# Fitting a nanobody to the strands and loop of CsgC

How does a binder grip a surface where oily and polar groups lie side by side? This site on the curli assembly protein CsgC, from Cupriavidus, combines β-strands bearing aromatic, aliphatic and polar side chains with a short loop rich in amides. Covering nonpolar surface is generally favorable, but each polar group taken out of water needs a new hydrogen-bond partner. The structures and outcomes described here all come from computation, and none has been measured in a laboratory.

The target sequence is: MQADINLQAWLESHAGNGMTTIVAYVSAARETDLQYDIRLRNSGQGSSSAVAQSGMVHVGQNQPSQVSTMTVTPVRGGKCEVGLTLREGNAVVGQYTLDCSAK

The starting nanobody (VHH) is: QVQLQESGGGLVQPGGSLRLSCAASGGFIRTVQMSWVRQAPGEGREWVSSIMYKPDTTFYADSVKGRFTIARDNVKNTLYLLMDSLKSDDTAVYYCAKSMPDPPSGWRYHWGQGTQVTVSS

The two are predicted to dock like this:
Amino acid sequence: MQADINLQAWLESHAGNGMTTIVAYVSAARETDLQYDIRLRNSGQGSSSAVAQSGMVHVGQNQPSQVSTMTVTPVRGGKCEVGLTLREGNAVVGQYTLDCSAK
Amino acid sequence: QVQLQESGGGLVQPGGSLRLSCAASGGFIRTVQMSWVRQAPGEGREWVSSIMYKPDTTFYADSVKGRFTIARDNVKNTLYLLMDSLKSDDTAVYYCAKSMPDPPSGWRYHWGQGTQVTVSS
């Protein structure tokens, strides 16, 4: 009865002007409205930073949707991770840990 | 507020080409996700292509990949769909759509009236 949502989530990174732009995308096999909670942690060489955002995104059937754009200063040799939680109504339908580290 | 007006549709033979335009007024399109969606008679809407923002990454449905090109002219505030190698299965009304994340209100989705593309032998 319930169609499989087949959620996918991924990041793309774009370097420029000494900064790295991290863009989070989602797609689904059926049209839906999702609540997202996204958190980026960027650490290394004795420093760390975090970005947290939340909101709603409308996802068309099989249509990639841009959820969030985050800009960070690169940390050489550091670790960058994005945690993304997606909810449909009150139900968690996706939970991802995605690597945003350079190289 | 934001108004989207599609144009450039028409009747073409299989293998032909068209360029669709979507003129936007009442708001800029350079900072939002723009998409083309099509609807054939008696069918649901089918996503065709999107162009993202910051940066302008493009995505295509498998059915049009390699044949269609999405482009955005930020000076003219106009979205384009360049369609080559058209087939009868491409016959549909084509809509441009604007959507963006908009916390705390969620998102905004606007689309135009559409332009008819008919591919017939």

Numbering is sequential along each chain and follows no antibody scheme. Every substitution is in the binder, whose three variable loops are CDR1, CDR2 and CDR3. Each mutant is made from the best design so far and compared with it.

## Around the target's Gln66 and His58

With isoleucine in place of Met52, the nanobody is a far poorer predicted binder. This CDR2 methionine lies against the target's Tyr25, Pro64 and Gln66, and the mutant cannot be placed on CsgC with confidence. Both side chains are hydrophobic, so shape is the likely issue: methionine is slender and flexible, whereas isoleucine branches next to the backbone.

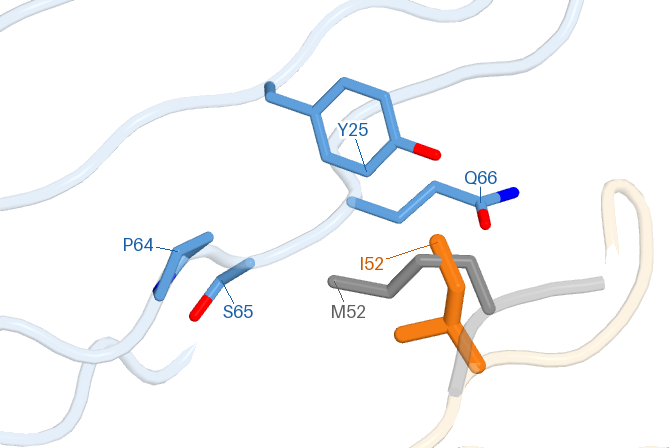
Isoleucine (orange) in place of Met52 (gray), with the target's Tyr25, Pro64, Ser65 and Gln66 in blue. Only one of the repeated predictions is pictured each time, with dashes for its possible hydrogen bonds; only those that persist from model to model count as bonds in the text.

Valine in place of Trp107, in CDR3, leaves the prediction essentially unchanged. Tryptophan touches the target's Met56, Val57 and His58, and valine still reaches the last two. The large ring apparently adds little, but with no gain the starting design stays.

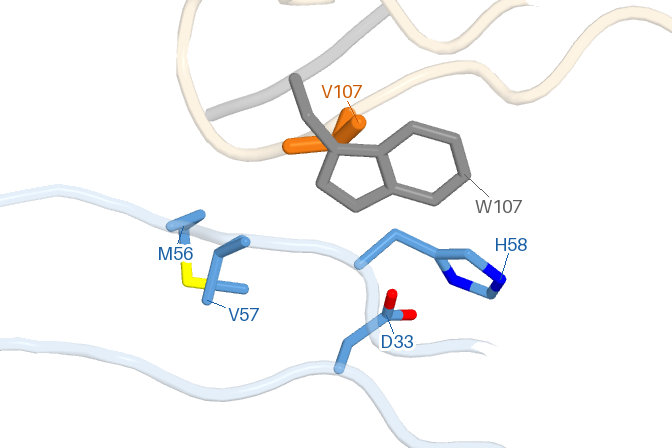
Valine in place of Trp107, beside the target's Met56, Val57 and His58.

Combining leucine in place of Tyr53, glycine in place of Pro55 and glutamate in place of Pro101 has a strongly negative predicted effect. In CDR2, Tyr53 rests against the target's Gln66 and hydrogen-bonds to it through its own backbone, while Pro55 meets the target's His14. Pro101, in CDR3, has no regular partner. No reliable complex emerges for the mutant. Lost packing and a looser CDR2 are plausible causes, but the three effects cannot be separated.

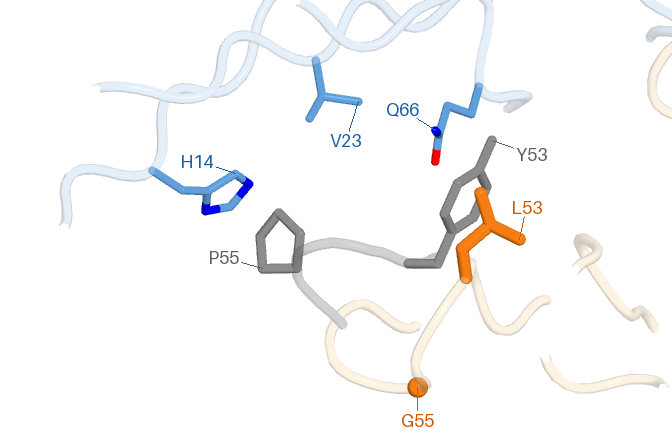
Leucine and glycine in place of Tyr53 and Pro55, with the target's His14, Val23 and Gln66.

Tryptophan in place of Tyr53 is inferior by the score. The model no longer settles on a binding arrangement, so aromatic character alone seems insufficient. The larger ring may fit poorly where tyrosine lies against the target's Gln66.

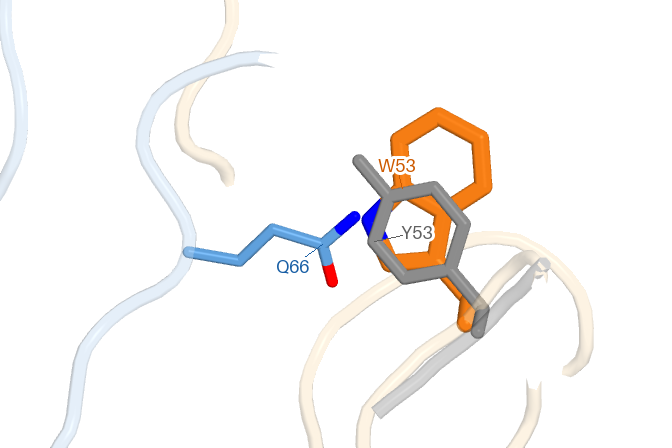
Tryptophan in place of Tyr53, next to the target's Gln66.

A mutant with valine in place of Gln33, serine in place of Met52 and lysine in place of Gly106 is much less likely to bind, by the model. Gln33, in CDR1, hydrogen-bonds to the backbone of the target's Pro64 and Gln66, which valine's side chain cannot do. Serine offers little of methionine's packing surface, and Gly106, in CDR3, has no consistent contact to lose. The mutant's placement is uncertain, and no single substitution can be blamed.

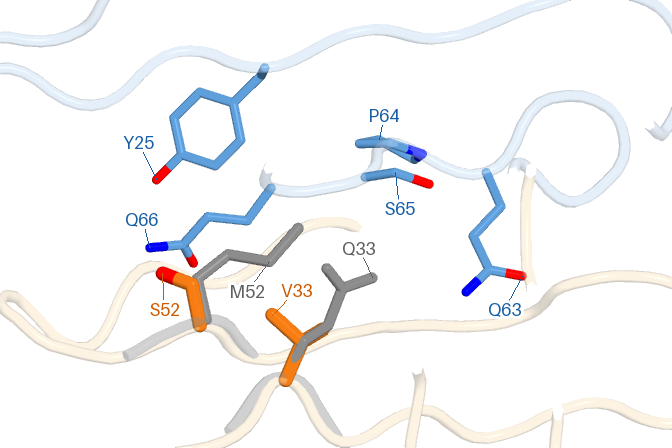
Valine and serine in place of Gln33 and Met52, laid onto the earlier design's pose, with the target's Tyr25, Pro64 and Gln66.

## CDR3 and the rim of the target's loop

For valine in place of Pro101, the predicted effect is positive, and this mutant becomes the best design so far. Neither residue holds a persistent contact with CsgC at this stage, so contacts do not explain the gain. Removing proline's backbone constraint may let CDR3 take a more suitable shape.

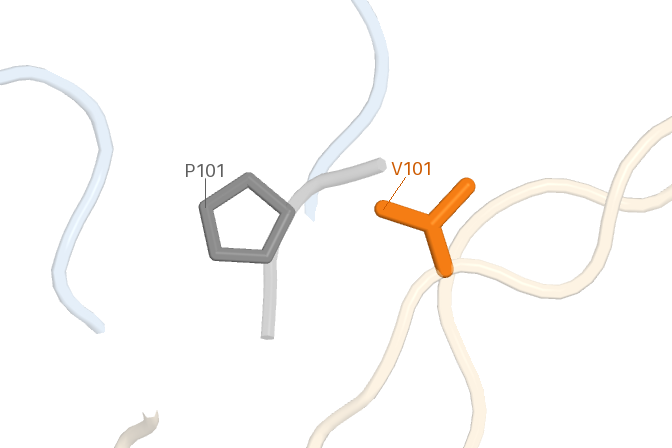
Valine in place of Pro101, with the old binder laid onto the new pose and no target residue close enough to draw.

Tyrosine in place of Ser50 makes a much poorer predicted binder. This small CDR2 serine only grazes the target's Gln63 and Pro64, and with tyrosine the model finds no dependable fit. There is probably too little room beside the loop for a ring.

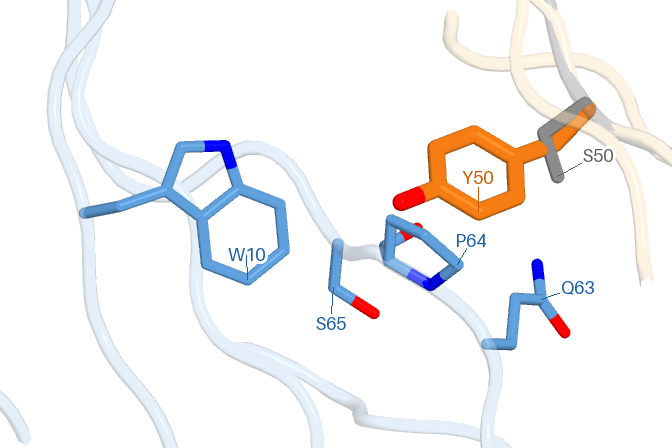
Tyrosine in place of Ser50, laid onto the earlier design's pose, with the target's Trp10, Gln63 and Pro64.

Asparagine in place of Asp102, phenylalanine in place of Trp107 and valine in place of Tyr109 together give a design that is superior by the score. All three CDR3 substitutions are carried forward. Where Asp102 has no stable partner, Asn102 pairs backbone to backbone with the target's Met56 and makes a further hydrogen bond to that residue's backbone. The binder's Val101 now meets the target's Tyr36.

There are losses too. Phe107 gives up tryptophan's remaining contact with the target's His58, and Val109 keeps touching His58 but loses tyrosine's packing and hydrogen bond with the target's Gln63. Pairing with the strand plausibly outweighs these, although no substitution can be credited alone.

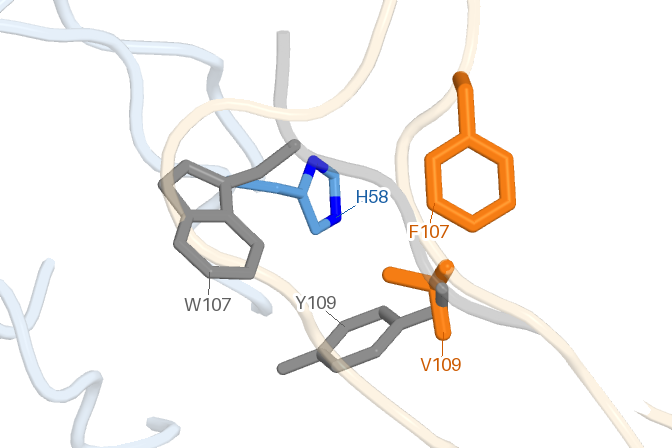
Phenylalanine and valine in place of Trp107 and Tyr109, near the target's His58, with the old binder laid onto the new pose.

With histidine in place of Lys54, valine in place of Phe59 and arginine in place of Asn102, the predicted effect is sharply negative. In CDR2, Lys54 only skims the target's Thr21, Val23 and Thr69, but Phe59 covers its Trp10, Tyr25 and Pro64. Valine is probably too small to span those rings, and arginine may upset the bonds to the target's Met56. The mutant yields no trustworthy complex, and the cause remains unresolved.

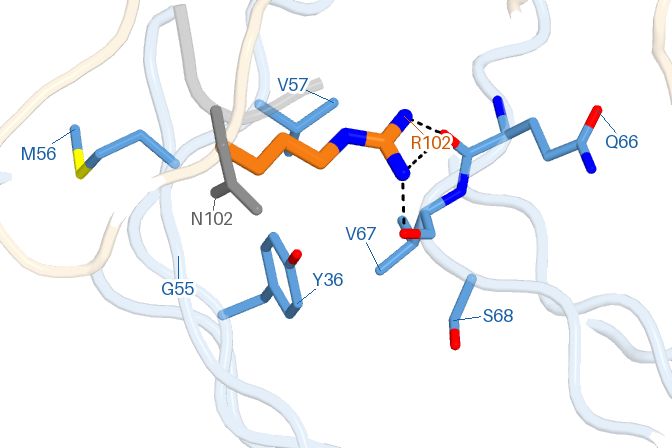
Arginine in place of Asn102, with target residues including Tyr36, Gly55, Met56 and Val57.

Tryptophan in place of Val101 is far inferior by the score. Valine's contact with the target's Tyr36 gives way to contacts with its Gly55 and Met56, and the binder's Phe107 now reaches the target's Met56 and Val57. Meanwhile, the binder's Asn102 loses its hydrogen bonds to Met56. The bulky ring seems to shift CDR3, trading precise strand pairing for less useful packing.

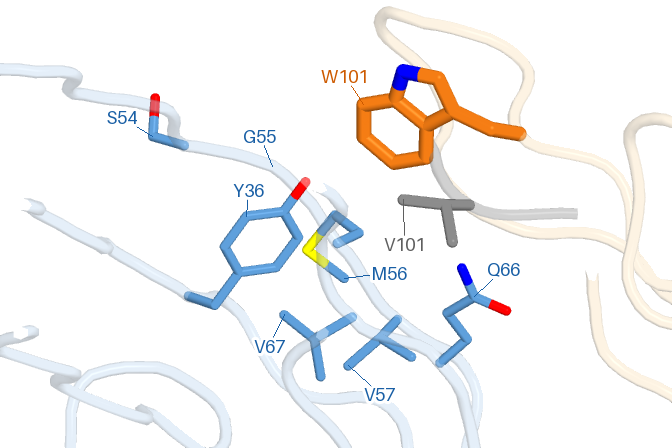
Tryptophan in place of Val101, with target residues including Tyr36, Gly55 and Met56.

## The flanks of the interface and CDR2

Phenylalanine in place of Ile29 leaves the nanobody much less likely to bind, by the model. Neither side chain at this CDR1 position keeps contact with CsgC. Yet the binder's Met52 parts from the target's Gln66, its Val101 leaves the target's Tyr36, and its Asn102 loses backbone pairing with the target's Met56. Isoleucine may support the binding loops from within, in a space that suits a ring poorly.

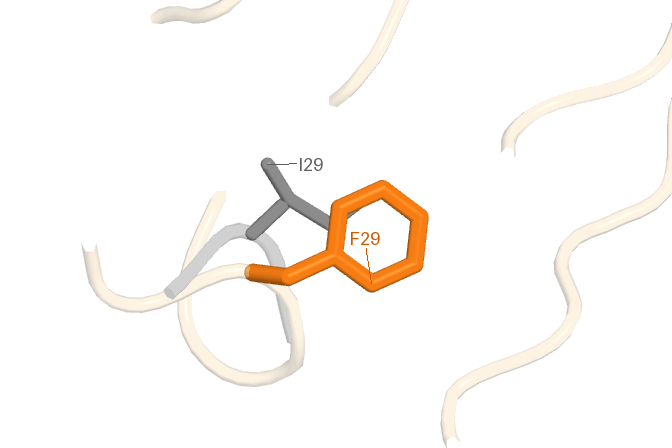
Phenylalanine in place of Ile29, with no target residue near enough to draw.

The predicted effect of tyrosine in place of Arg108 is strongly negative. This CDR3 arginine lies against the target's Asp33 and forms a salt bridge with it. Neutral tyrosine makes no lasting contact, and the binder's Asn102 also loses a hydrogen bond to the backbone of the target's Met56. The charge pair may help hold CDR3 in position.

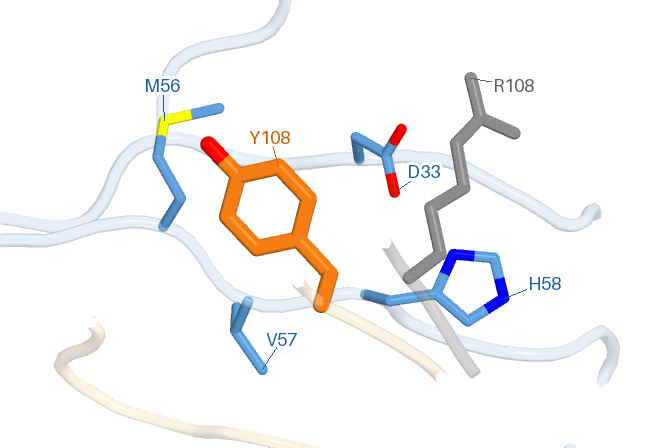
Tyrosine in place of Arg108, with the target's Asp33, Met56, Val57 and His58.

Isoleucine in place of Lys54 gives a far poorer predicted binder. Lysine only brushes the target's Thr21, Val23 and Thr69, whereas isoleucine makes a backbone hydrogen bond to its Gln66, and the binder's Phe107 gains contact with the target's His58. These contacts do not account for the decline. Losing the charge or adding a branch near the backbone might be responsible.

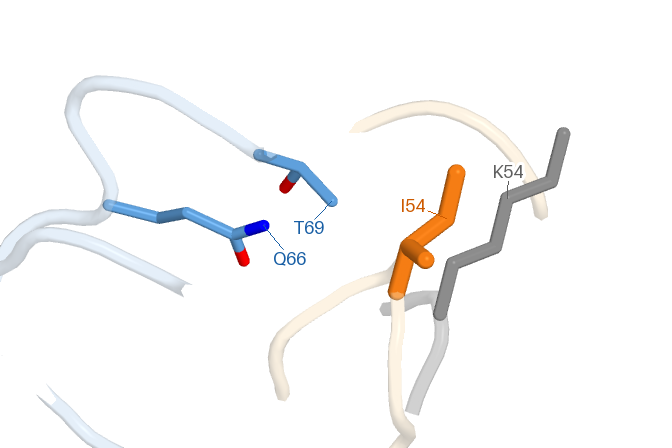
Isoleucine in place of Lys54, near the target's Gln66 and Thr69.

Glutamine in place of Thr57, also in CDR2, is inferior by the score. Threonine sits at the limit of contact with the target's Glu12, His14 and Tyr25. The longer glutamine presses against Glu12 and hydrogen-bonds to Tyr25, so contacts alone would suggest a gain. Perhaps they do not repay the cost of immobilizing a flexible amide and removing its water.

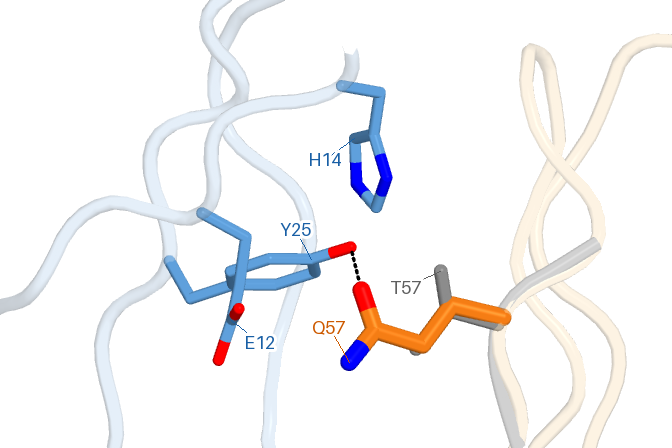
Glutamine in place of Thr57, with the target's Glu12, His14 and Tyr25.

## The target's stretch from Gln63 to Gln66

Lysine in place of Ser35, leucine in place of Ser50 and tryptophan in place of Val101 together make binding much less likely, by the model. Ser35, in CDR1, hydrogen-bonds to the target's Gln63, Ser50 lies beside the same loop, and Val101 touches the target's Tyr36. All three replacements are larger, and the mutant has no well-defined position on CsgC. The tryptophan is already damaging alone, so this result says little about the lysine.

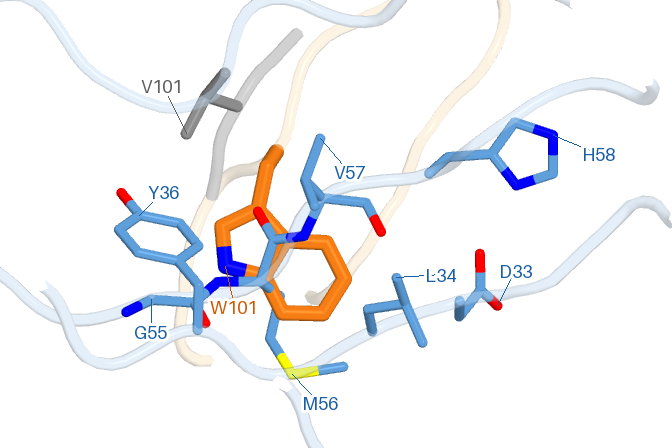
Tryptophan in place of Val101, laid onto the earlier design's pose, with target residues including Tyr36, Met56 and Val57.

Arginine in place of Tyr53 has a large negative predicted effect. The backbone hydrogen bond to the target's Gln66 survives, but the packing against it disappears, and a new contact between the binder's Val101 and the target's Val67 does not compensate. Taken with the tryptophan mutant at position 53, this suggests a preference for a flat ring of tyrosine's size.

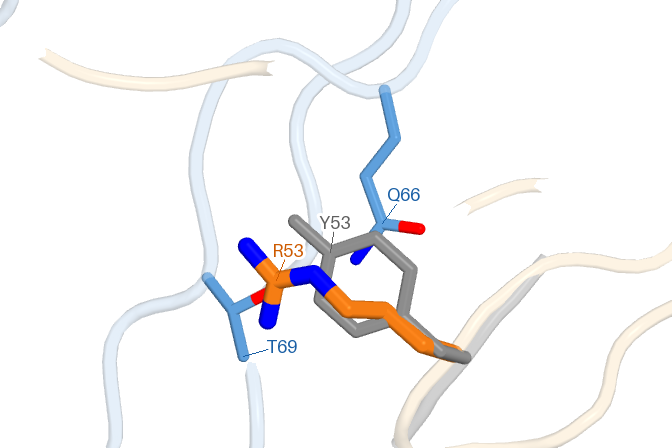
Arginine in place of Tyr53, beside the target's Gln66 and Thr69.

Asparagine in place of Ser35 produces a better predicted binder and is kept. It retains the hydrogen bond to the target's Gln63 and also nestles against that residue. In addition, Ser99 in the binder's CDR3 gains a hydrogen bond to Gln63, and its framework Trp47 reaches the target's Asn62. The slightly longer polar side chain appears to seat the loop more snugly.

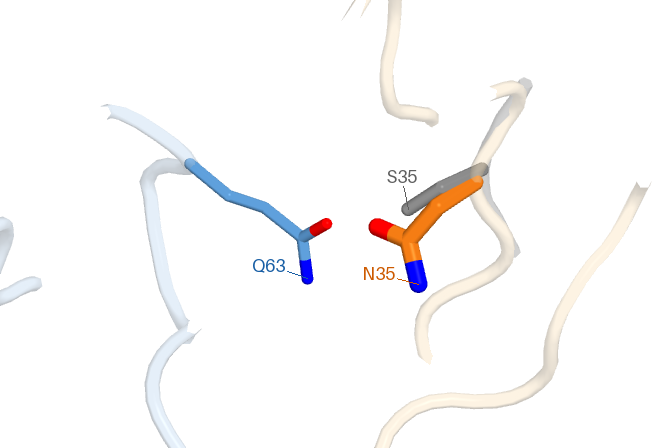
Asparagine in place of Ser35, next to the target's Gln63.

With leucine in place of Ser50, the design is far inferior by the score. Serine's light touch on the target's Gln63 and Pro64 gives way to a complex that cannot be modelled confidently. Since leucine and tyrosine each do harm alone, bulk is the likeliest common cause.

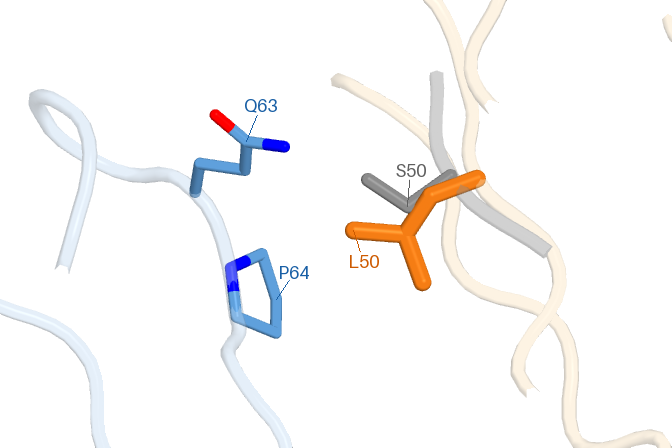
Leucine in place of Ser50, with the target's Gln63 and Pro64.

## The whole interface

The best design overall carries Asn35, Val101, Asn102, Phe107 and Val109. It is a far better predicted binder than the starting nanobody, and its interface is modelled with confidence.

Its sequence is: QVQLQESGGGLVQPGGSLRLSCAASGGFIRTVQMNWVRQAPGEGREWVSSIMYKPDTTFYADSVKGRFTIARDNVKNTLYLLMDSLKSDDTAVYYCAKSMVNPPSGFRVHWGQGTQVTVSS

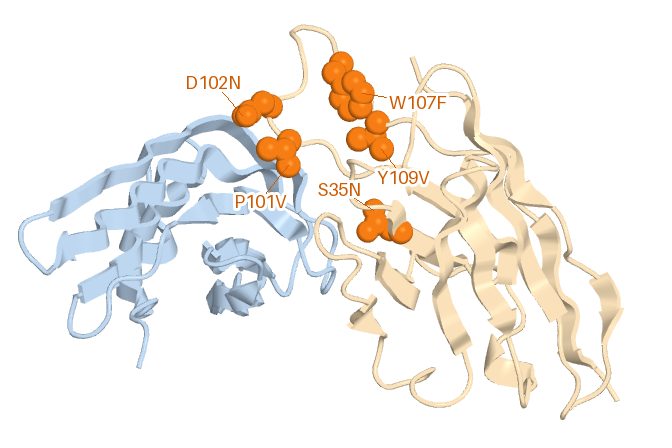
The final complex, with the target in pale blue, the binder in pale orange and side chains that differ from the start as orange spheres.

Around the target's Gln63, Pro64 and Gln66, the predictions favor neutral hydrogen-bonding side chains: the binder's Gln33 for the target backbone, and its Asn35 and Ser99 for Gln63. They also favor closely fitted packing, with the binder's Trp47 on the loop, unbranched Met52 and aromatic Phe59 over the target's Tyr25 and Pro64, Tyr53 against its Gln66, and Pro55 against its His14.

Along the target's Met56 strand, they favor a CDR3 that can pair backbones, with the binder's Met100 bonded to the target's His58 and its Asn102 to Met56. A compact hydrophobic residue suits binder position 101, against the target's Tyr36 and Val57. The binder's Asn102 also hydrogen-bonds to Tyr36 and its Pro103 rests on Met56, while position 107 seems not to need a large ring.

The predictions argue against bulk at binder positions 50 and 101, a branch near the backbone at 52, and tryptophan or arginine at 53. They also favor keeping Ile29, Lys54, Thr57 and Arg108, although none is among the final design's main contacts. On this target, an added contact is no guarantee of better predicted binding, especially when it costs the hydrogen bonds to the strand.